Biochemist: Let's open on the starting design, a nanobody posed against the mRNA interferase YafQ from an unclassified Candidatus Kentron. The shown target sequence may be only one domain of the protein. Residues are numbered sequentially along each chain, not by an antibody scheme.
Target sequence: MRTIKQTRQFKRDLKRESKGPNRIPLKNNFTRIVKTLANDEPLAHKHRDHALAGDWQDHRDCHVKADLILIYRKPNDDAMLQLVRLGSHSELGL
Starting nanobody: QVQLVESGGGLVQVGGSLRLSCVVSGSVADDYEGGWYRQAPGKRREMVADIFDDGEPSYAGSVKGRFTISRDNAKKTSYLQMNNVKPEDTGVYYCRLFQDRLYWGQGTQVTVSS

Predicted starting complex, target first:
Amino acid sequence: MRTIKQTRQFKRDLKRESKGPNRIPLKNNFTRIVKTLANDEPLAHKHRDHALAGDWQDHRDCHVKADLILIYRKPNDDAMLQLVRLGSHSELGL
Amino acid sequence: QVQLVESGGGLVQVGGSLRLSCVVSGSVADDYEGGWYRQAPGKRREMVADIFDDGEPSYAGSVKGRFTISRDNAKKTSYLQMNNVKPEDTGVYYCRLFQDRLYWGQGTQVTVSS
């Protein structure tokens, strides 16, 4: 299981989303998604886990719900899962 | 708003040393995350080193023990000290900065010659 690290911006994102309209999907699903990613297990298809391109090269996103996106990366093979951003497409500029 | 300019690339002999610099201009918070990535011809851009917002470094396995990342907040500069370089270290090295979004530099070429 990878060590989980959070950016400061992710911590702010999580605080914001925990108080917003996505708080229930976040409460219900987020821990499971993160554990799945940290164990290098595939996410269910509904989470649309995929690599990002362009400015987000070497990062991935997955959907906690349709418009609640987790941006993450795994910079060290088998060492770390970094949670980078959490928010809507609009919030993340996607 | 934020711009990154790498310098210090060039030709270096196998086993030699090189120091890369990344000067940051614009609005930068003290809690930014810095890093260095590299891209060899025909390969994907890969992580080399990070220095996280808490100051903790992390390295790719292929460079651990040979490269050192550091940051000088007063000069708005991050550094990659490359020691004992190998031919596989050849590539374009990109400075990376994260605070609210990702910023990338233009890249500096490092070529390791035998």
How does it sit?

Structural biologist: First, a caution: every structure and every outcome here comes from computation, and no one's binding measurements are involved. In the model, the nanobody faces a strongly basic patch of the target. Its CDR1 and CDR2 bring acids: D31 pairs with target R8, E33 and D50 with R73, and D54 with K5, while D53 hydrogen-bonds to the backbone of R8. Among them, F52 packs on K5 and M80. In CDR3, F98 packs on T7, Q9, W56, V84 and R85, L102 packs on W56 and H59, and R101 pairs with D55. The framework helps too, with Y37 at D58 and R73, and W104 at the backbone of D55. One oddity is the binder's R96, which lies close to the target's R73, like charge near like.

Biochemist: That design is our first baseline. Take L102 in CDR3. What does the swap L102Y do?

Structural biologist: The mutant is a poorer predicted binder than the baseline. Y102 still packs on W56 and H59, as L102 does, and adds a hydrogen bond to H59. But Y37 no longer packs on D58, and W104 loses its hydrogen bond to the backbone of D55. Perhaps the larger side chain disturbs its neighbours. The baseline stays.

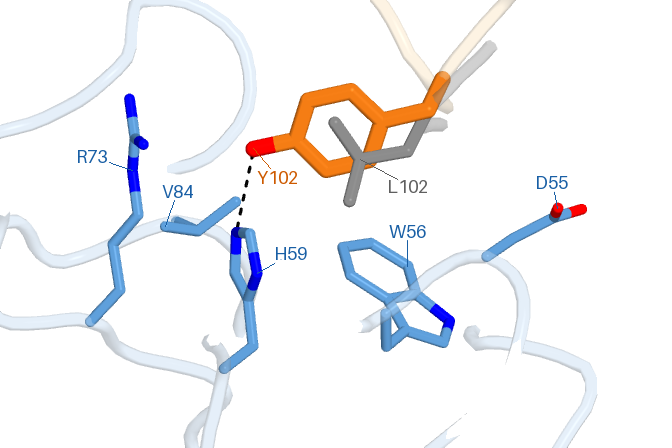
Close-up of L102Y, old side chain gray and new one orange, with target residues D55, W56, H59, R73 and V84 in blue. These views use one predicted model apiece and draw its polar contacts as dashes; the text follows the consensus of the predictions, so the two can differ.

Biochemist: Next, a mutant with two swaps: D53E in CDR2 and F98N in CDR3.

Structural biologist: The modelled interaction gets much weaker. In the baseline, D53 reaches the backbone of R8 and F98 covers a broad patch around W56. The model gives no reliable placement for either new side chain. Asparagine is polar and lacks a ring, so it probably can't replace F98's packing, but the two swaps can't be separated here. Neither is kept.

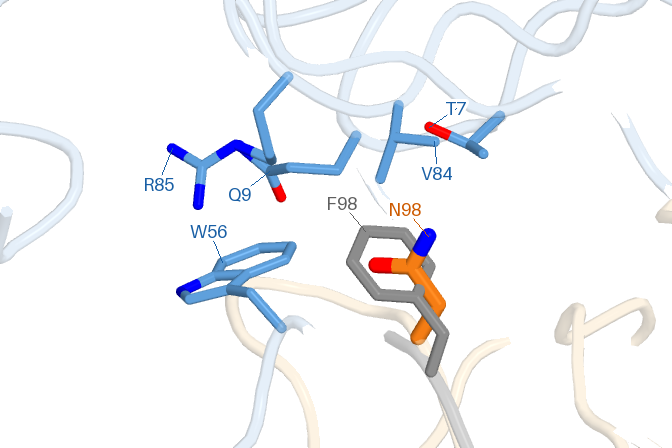
Close-up of F98N, with target residues T7, Q9, W56, V84 and R85.

Biochemist: Now F52 in CDR2, swapped to an acid: F52D.

Structural biologist: This is a far poorer predicted binder. F52 packs on K5 and M80; D52 pairs with K5 instead. D53 and D54 both now pair with R8, but D54 gives up K5 and E33 gives up R73. So new salt bridges don't rescue the mutant, and the likely cost is the lost aromatic packing. F52 stays.

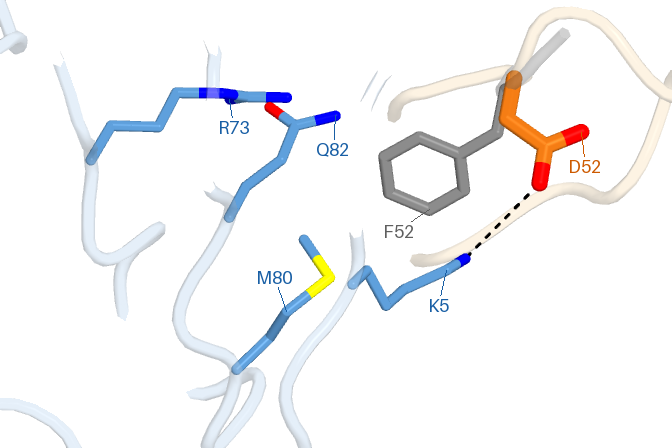
Close-up of F52D, with target residues K5, R73, M80 and Q82.

Biochemist: Back to position 98, with a greasy replacement this time: F98L.

Structural biologist: It's a poorer predicted binder, by a plain margin. L98 still packs on W56 and V84, but the contacts with T7, Q9 and R85 are gone. Leucine is hydrophobic but smaller and not aromatic, which probably explains the reduced coverage. F98 remains in the baseline.

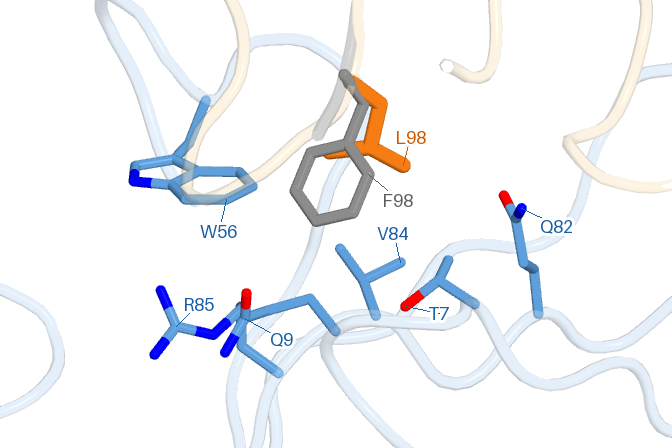
Close-up of F98L, with target residues T7, Q9, W56, Q82, V84 and R85.

Biochemist: What about D54Y, in CDR2?

Structural biologist: The modelled interaction weakens greatly. D54 forms a salt bridge with K5 in the baseline, and the tyrosine can't be placed with any certainty. Tyrosine has no negative charge to offer a lysine, so the loss of that pairing is the probable reason. D54 stays.

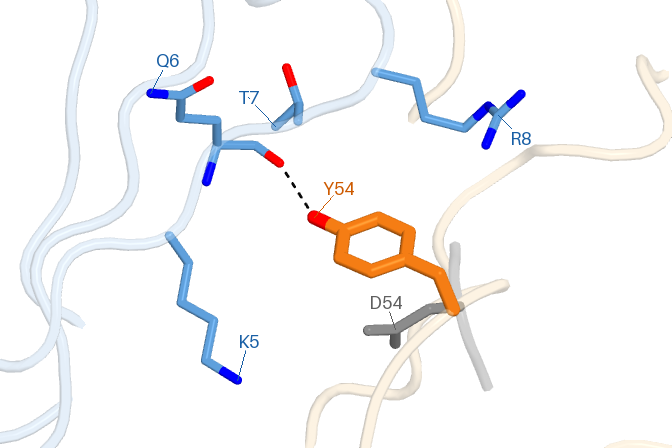
Close-up of D54Y, with target residues K5, Q6, T7 and R8.

Biochemist: Another pair: S58R in CDR2 and R96S in CDR3.

Structural biologist: Together they make a far poorer predicted binder. S58 has no lasting contact with the target, and R96 is the arginine sitting near R73. Neither replacement gets a dependable position. A new positive charge at 58 may suit this basic surface badly, but the pair doesn't show which swap does the harm. The baseline is unchanged.

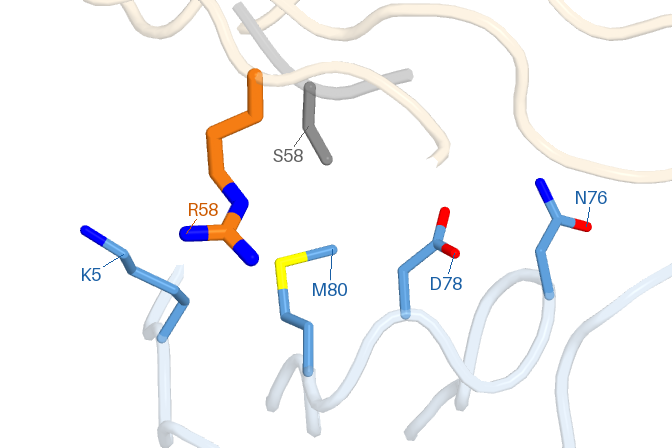
Close-up of S58R, with target residues K5, N76, D78 and M80.

Biochemist: Then R96 by itself: R96Y.

Structural biologist: Much weaker again, according to the predictions. On paper, removing an arginine from beside R73 should bring relief, yet it doesn't. The tyrosine's position is uncertain, and the listed contacts don't explain the result. R96 is kept.

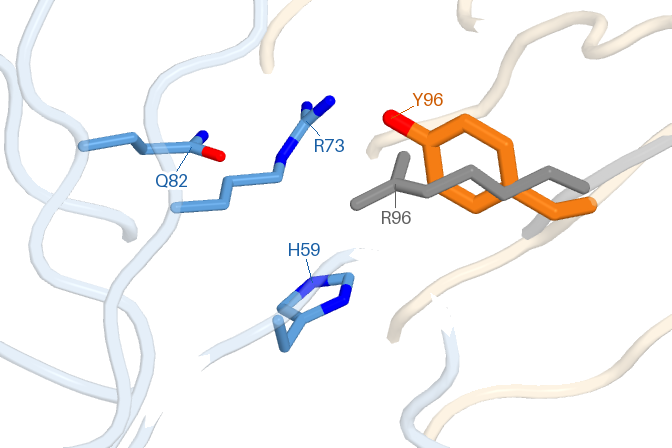
R96Y laid onto the earlier design's pose, with target residues H59, R73 and Q82.

Biochemist: Position 98 once more, now with a positive charge: F98R.

Structural biologist: The mutant is a far poorer predicted binder. F98's packing includes R85, and the model is unsure where R98 goes. Replacing a ring with a positive charge near a target arginine is probably unfavourable. F98 holds its place.

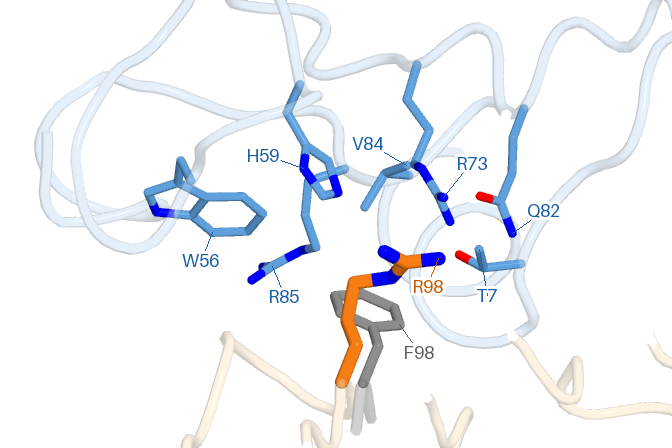
Close-up of F98R, with target residues T7, W56, H59, R73, Q82, V84 and R85.

Biochemist: Two swaps again: D54N in CDR2 with L102F in CDR3.

Structural biologist: The predicted binding drops sharply. D54 pairs with K5 and L102 packs on W56 and H59, but neither new side chain is placed with confidence. Asparagine is close to aspartate in size but carries no charge, so the K5 pairing is probably lost. How much L102F adds can't be read from this mutant. Both swaps are dropped.

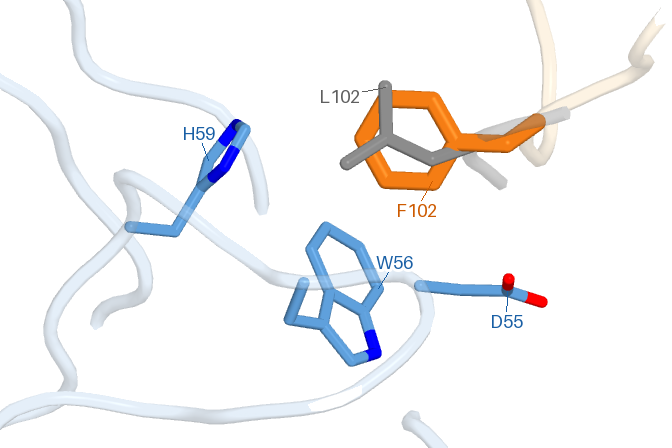
Close-up of L102F, with target residues D55, W56 and H59.

Biochemist: And an acid in place of the CDR3 phenylalanine, F98D?

Structural biologist: A far poorer predicted binder. The baseline's F98 lies against W56, V84 and their neighbours; D98 has no trustworthy position. The charge might seem to suit R85, but a small, charged side chain is likely a bad substitute for a ring packed on W56. The baseline keeps F98.

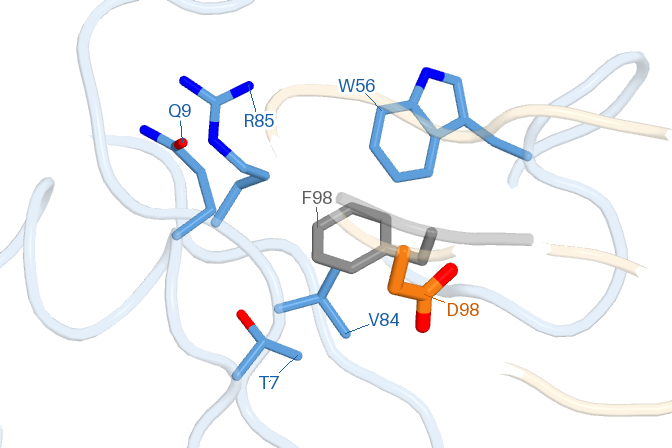
Close-up of F98D, with target residues T7, Q9, W56, V84 and R85.

Biochemist: Now D31M in CDR1 together with F52G in CDR2.

Structural biologist: The modelled interaction gets far weaker. M31 still packs on R8, but the salt bridge D31 makes there is gone. G52 has no lasting contact, where F52 packs on K5 and M80. R96 gains a hydrogen bond to H59, which doesn't make up the difference. Losing a charge and a ring together probably hurts, in shares we can't assign. Neither swap carries forward.

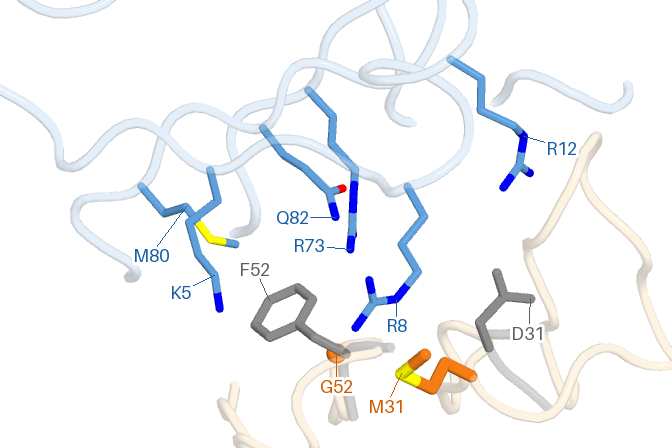
Close-up of F52G and D31M, with target residues K5, R8, R12, R73, M80 and Q82.

Biochemist: Two CDR3 swaps next, F98Y and L102F.

Structural biologist: This mutant is also a far poorer predicted binder. F98 and L102 both pack on W56 in the baseline, and the model can't settle either replacement. Tyrosine keeps the ring at 98, so aromaticity alone doesn't save the pair, but nothing here tells us which swap is to blame. F98 and L102 stay.

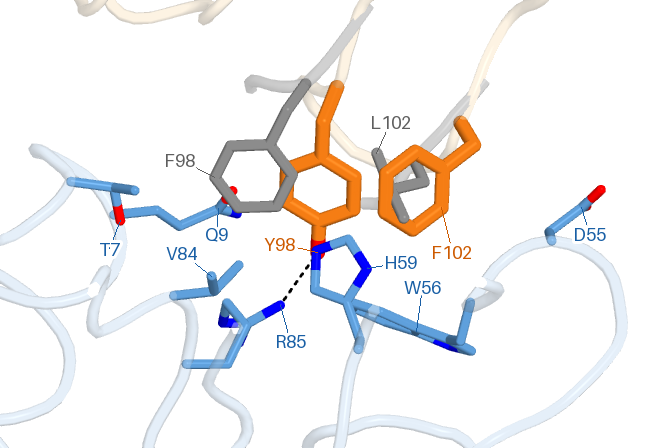
Close-up of F98Y and L102F, with target residues T7, Q9, D55, W56, H59, V84 and R85.

Biochemist: So let's isolate L102F.

Structural biologist: On its own it makes the modelled interaction much weaker. F102 packs on D55, W56 and H59, one residue more than L102 touches. Meanwhile Y37 loses both its packing on D58 and its hydrogen bond to R73, and W104 loses the backbone of D55. As with L102Y, a bulky ring here seems to cost the neighbours more than it gains. L102 remains.

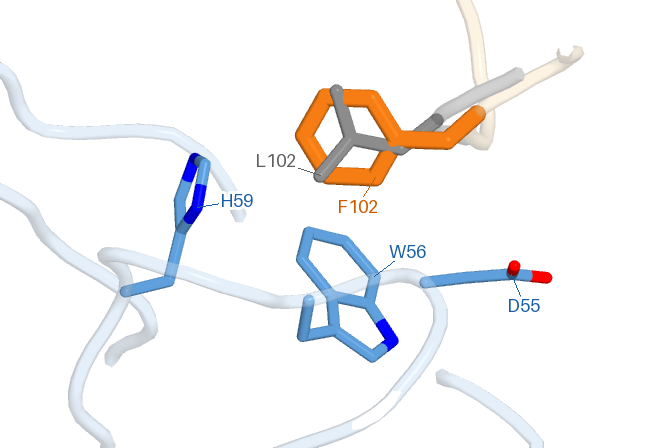
Close-up of L102F alone, with target residues D55, W56 and H59.

Biochemist: Positions 58 and 96 again, as S58E with R96I.

Structural biologist: Far poorer as a predicted binder. S58 starts without a steady contact and R96 lies near R73; neither new side chain is reliably located. This pair takes the positive charge away from 96, as R96Y does, and again there is no benefit. The contacts don't say why, or how the loss divides. Neither swap is kept.

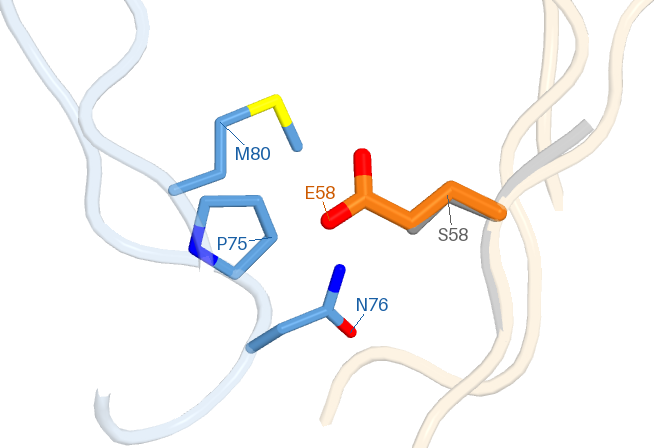
S58E laid onto the earlier design's pose, with target residues P75, N76 and M80.

Biochemist: A milder pair at 31 and 52: D31E and F52Q.

Structural biologist: The predicted binding is weaker, though not drastically so. E31 keeps the salt bridge with R8 but no longer packs on it. Q52 packs on M80 and hydrogen-bonds to Q82, but loses K5. R96 gains a hydrogen bond to H59. Glutamine's polar chain is probably a partial stand-in for the ring, though the swaps remain entangled. The baseline stands.

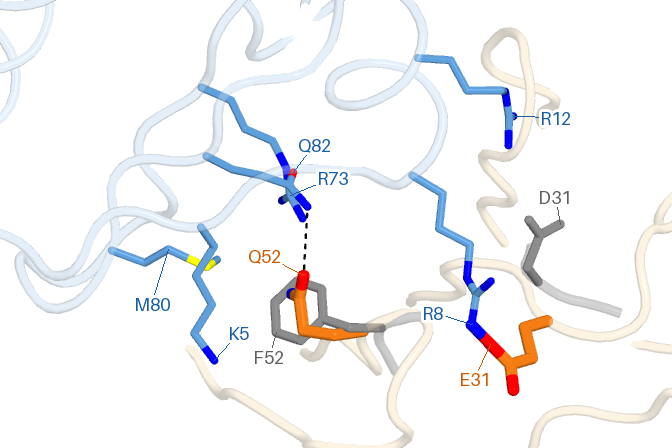
Close-up of F52Q and D31E, with target residues K5, R8, R12, R73, M80 and Q82.

Biochemist: What does R101Y do, in CDR3?

Structural biologist: It gives a far poorer predicted binder. R101 forms a salt bridge with D55, whereas Y101 packs on W56. An uncharged tyrosine can't pair with that acid, and the new packing apparently doesn't compensate. R101 stays.

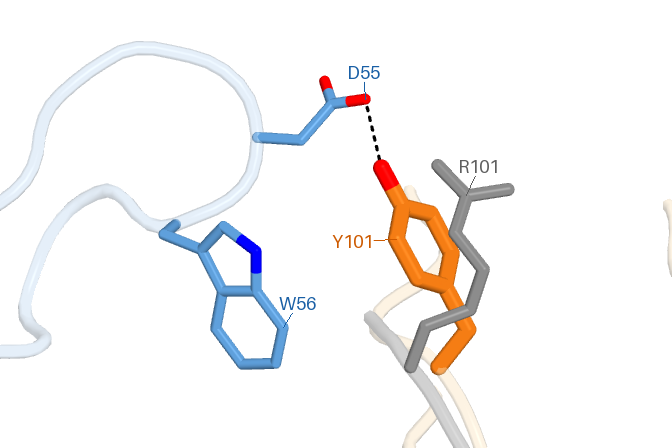
Close-up of R101Y, with target residues D55 and W56.

Biochemist: And E56P, in CDR2?

Structural biologist: The modelled interaction becomes much weaker. E56 has no steady contact in the baseline, so no lost contact explains this, and P56 isn't placed with confidence. Proline is rigid, so it may disturb the loop that carries F52 and D54. E56 is retained.

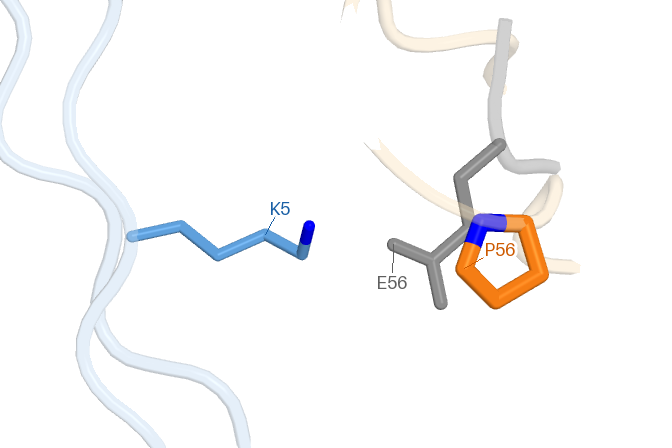
Close-up of E56P, with target residue K5.

Biochemist: Now S58L in CDR2 combined with L102V in CDR3.

Structural biologist: This one is a better predicted binder than the baseline. L58 packs on P75, where S58 touches nothing lasting. V102 packs on D55 and W56, giving up H59. Elsewhere, F52 also packs on Q82, R96 hydrogen-bonds to H59, and W104 packs on Q57. A greasy side chain beside a proline is a sensible gain, but the swaps came together, so the credit stays shared. L58 and V102 both enter the new baseline.

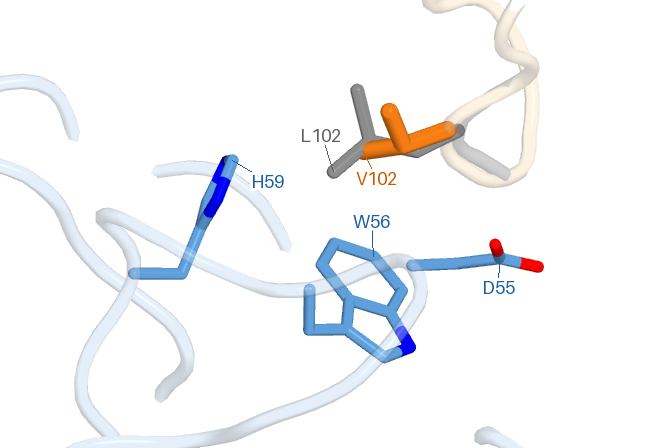
Close-up of L102V, with target residues D55, W56 and H59.

Biochemist: On that new baseline, D100R in CDR3.

Structural biologist: The mutant is a better predicted binder again. The backbone of residue 100 keeps its hydrogen bond to R85 whichever side chain is present. R100 adds a salt bridge with E91, though it also lies close to R85, like charge near like. The pairing with E91 probably outweighs that. This swap stands alone, so the improvement is its own, and R100 joins L58 and V102.

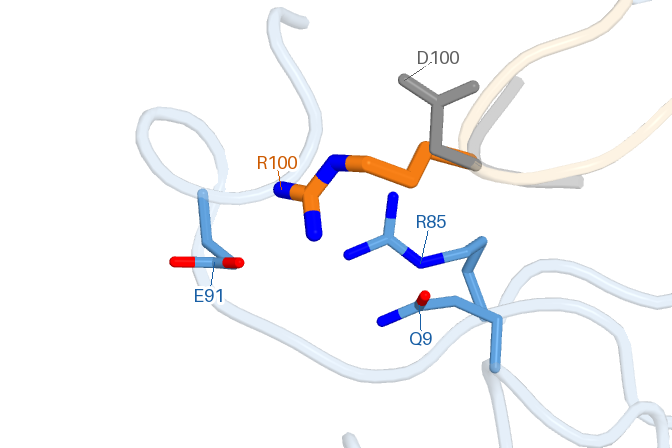
Close-up of D100R, with target residues Q9, R85 and E91.

Biochemist: Which design ends up best, then?

Structural biologist: The last one, carrying S58L, L102V and D100R. It is a far better predicted binder than the starting design, and its modelled interface is confident.
Final nanobody: QVQLVESGGGLVQVGGSLRLSCVVSGSVADDYEGGWYRQAPGKRREMVADIFDDGEPLYAGSVKGRFTISRDNAKKTSYLQMNNVKPEDTGVYYCRLFQRRVYWGQGTQVTVSS

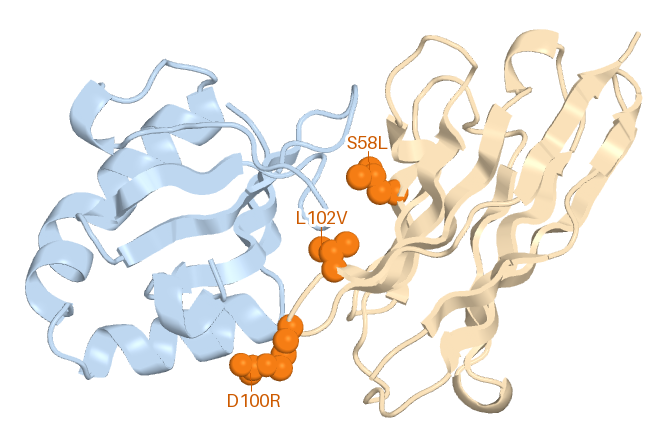
The whole final complex, target pale blue and binder pale orange, with the side chains that differ from the start as orange spheres.

Biochemist: What does this target want from a binder?

Structural biologist: The predictions favor acids facing its basic patch. D54 should stay negative for K5: tyrosine alone fails badly, and asparagine fails in a pair. D31, E33 and D50 pair with R8 and R73 in the same way, though E33 and D50 are never varied and D31 only alongside F52. The reverse holds where the target is acidic: R101 suits D55, and R100 suits E91.

Biochemist: And the packing positions?

Structural biologist: Position 98 favors phenylalanine. Leucine, arginine and aspartate are each predicted to be poorer there; asparagine and tyrosine were tried only in pairs. Position 52 also favors phenylalanine over aspartate, with glycine and glutamine less certain because D31 changed too. At 102, keep the side chain modest and greasy: both aromatic rings do worse alone, while valine appears in a better pair. Leucine at 58 comes from that same pair, so its own worth is unproven.

Biochemist: What should a designer avoid?

Structural biologist: Avoid trading the ring at 52 or 98 for a charge, and avoid proline at 56. Be wary, too, of removing R96 just because it sits near R73. Tyrosine there is predicted to be much poorer, and the pairs with serine or isoleucine do no better. In the final model R96 hydrogen-bonds to H59, which may be part of its value.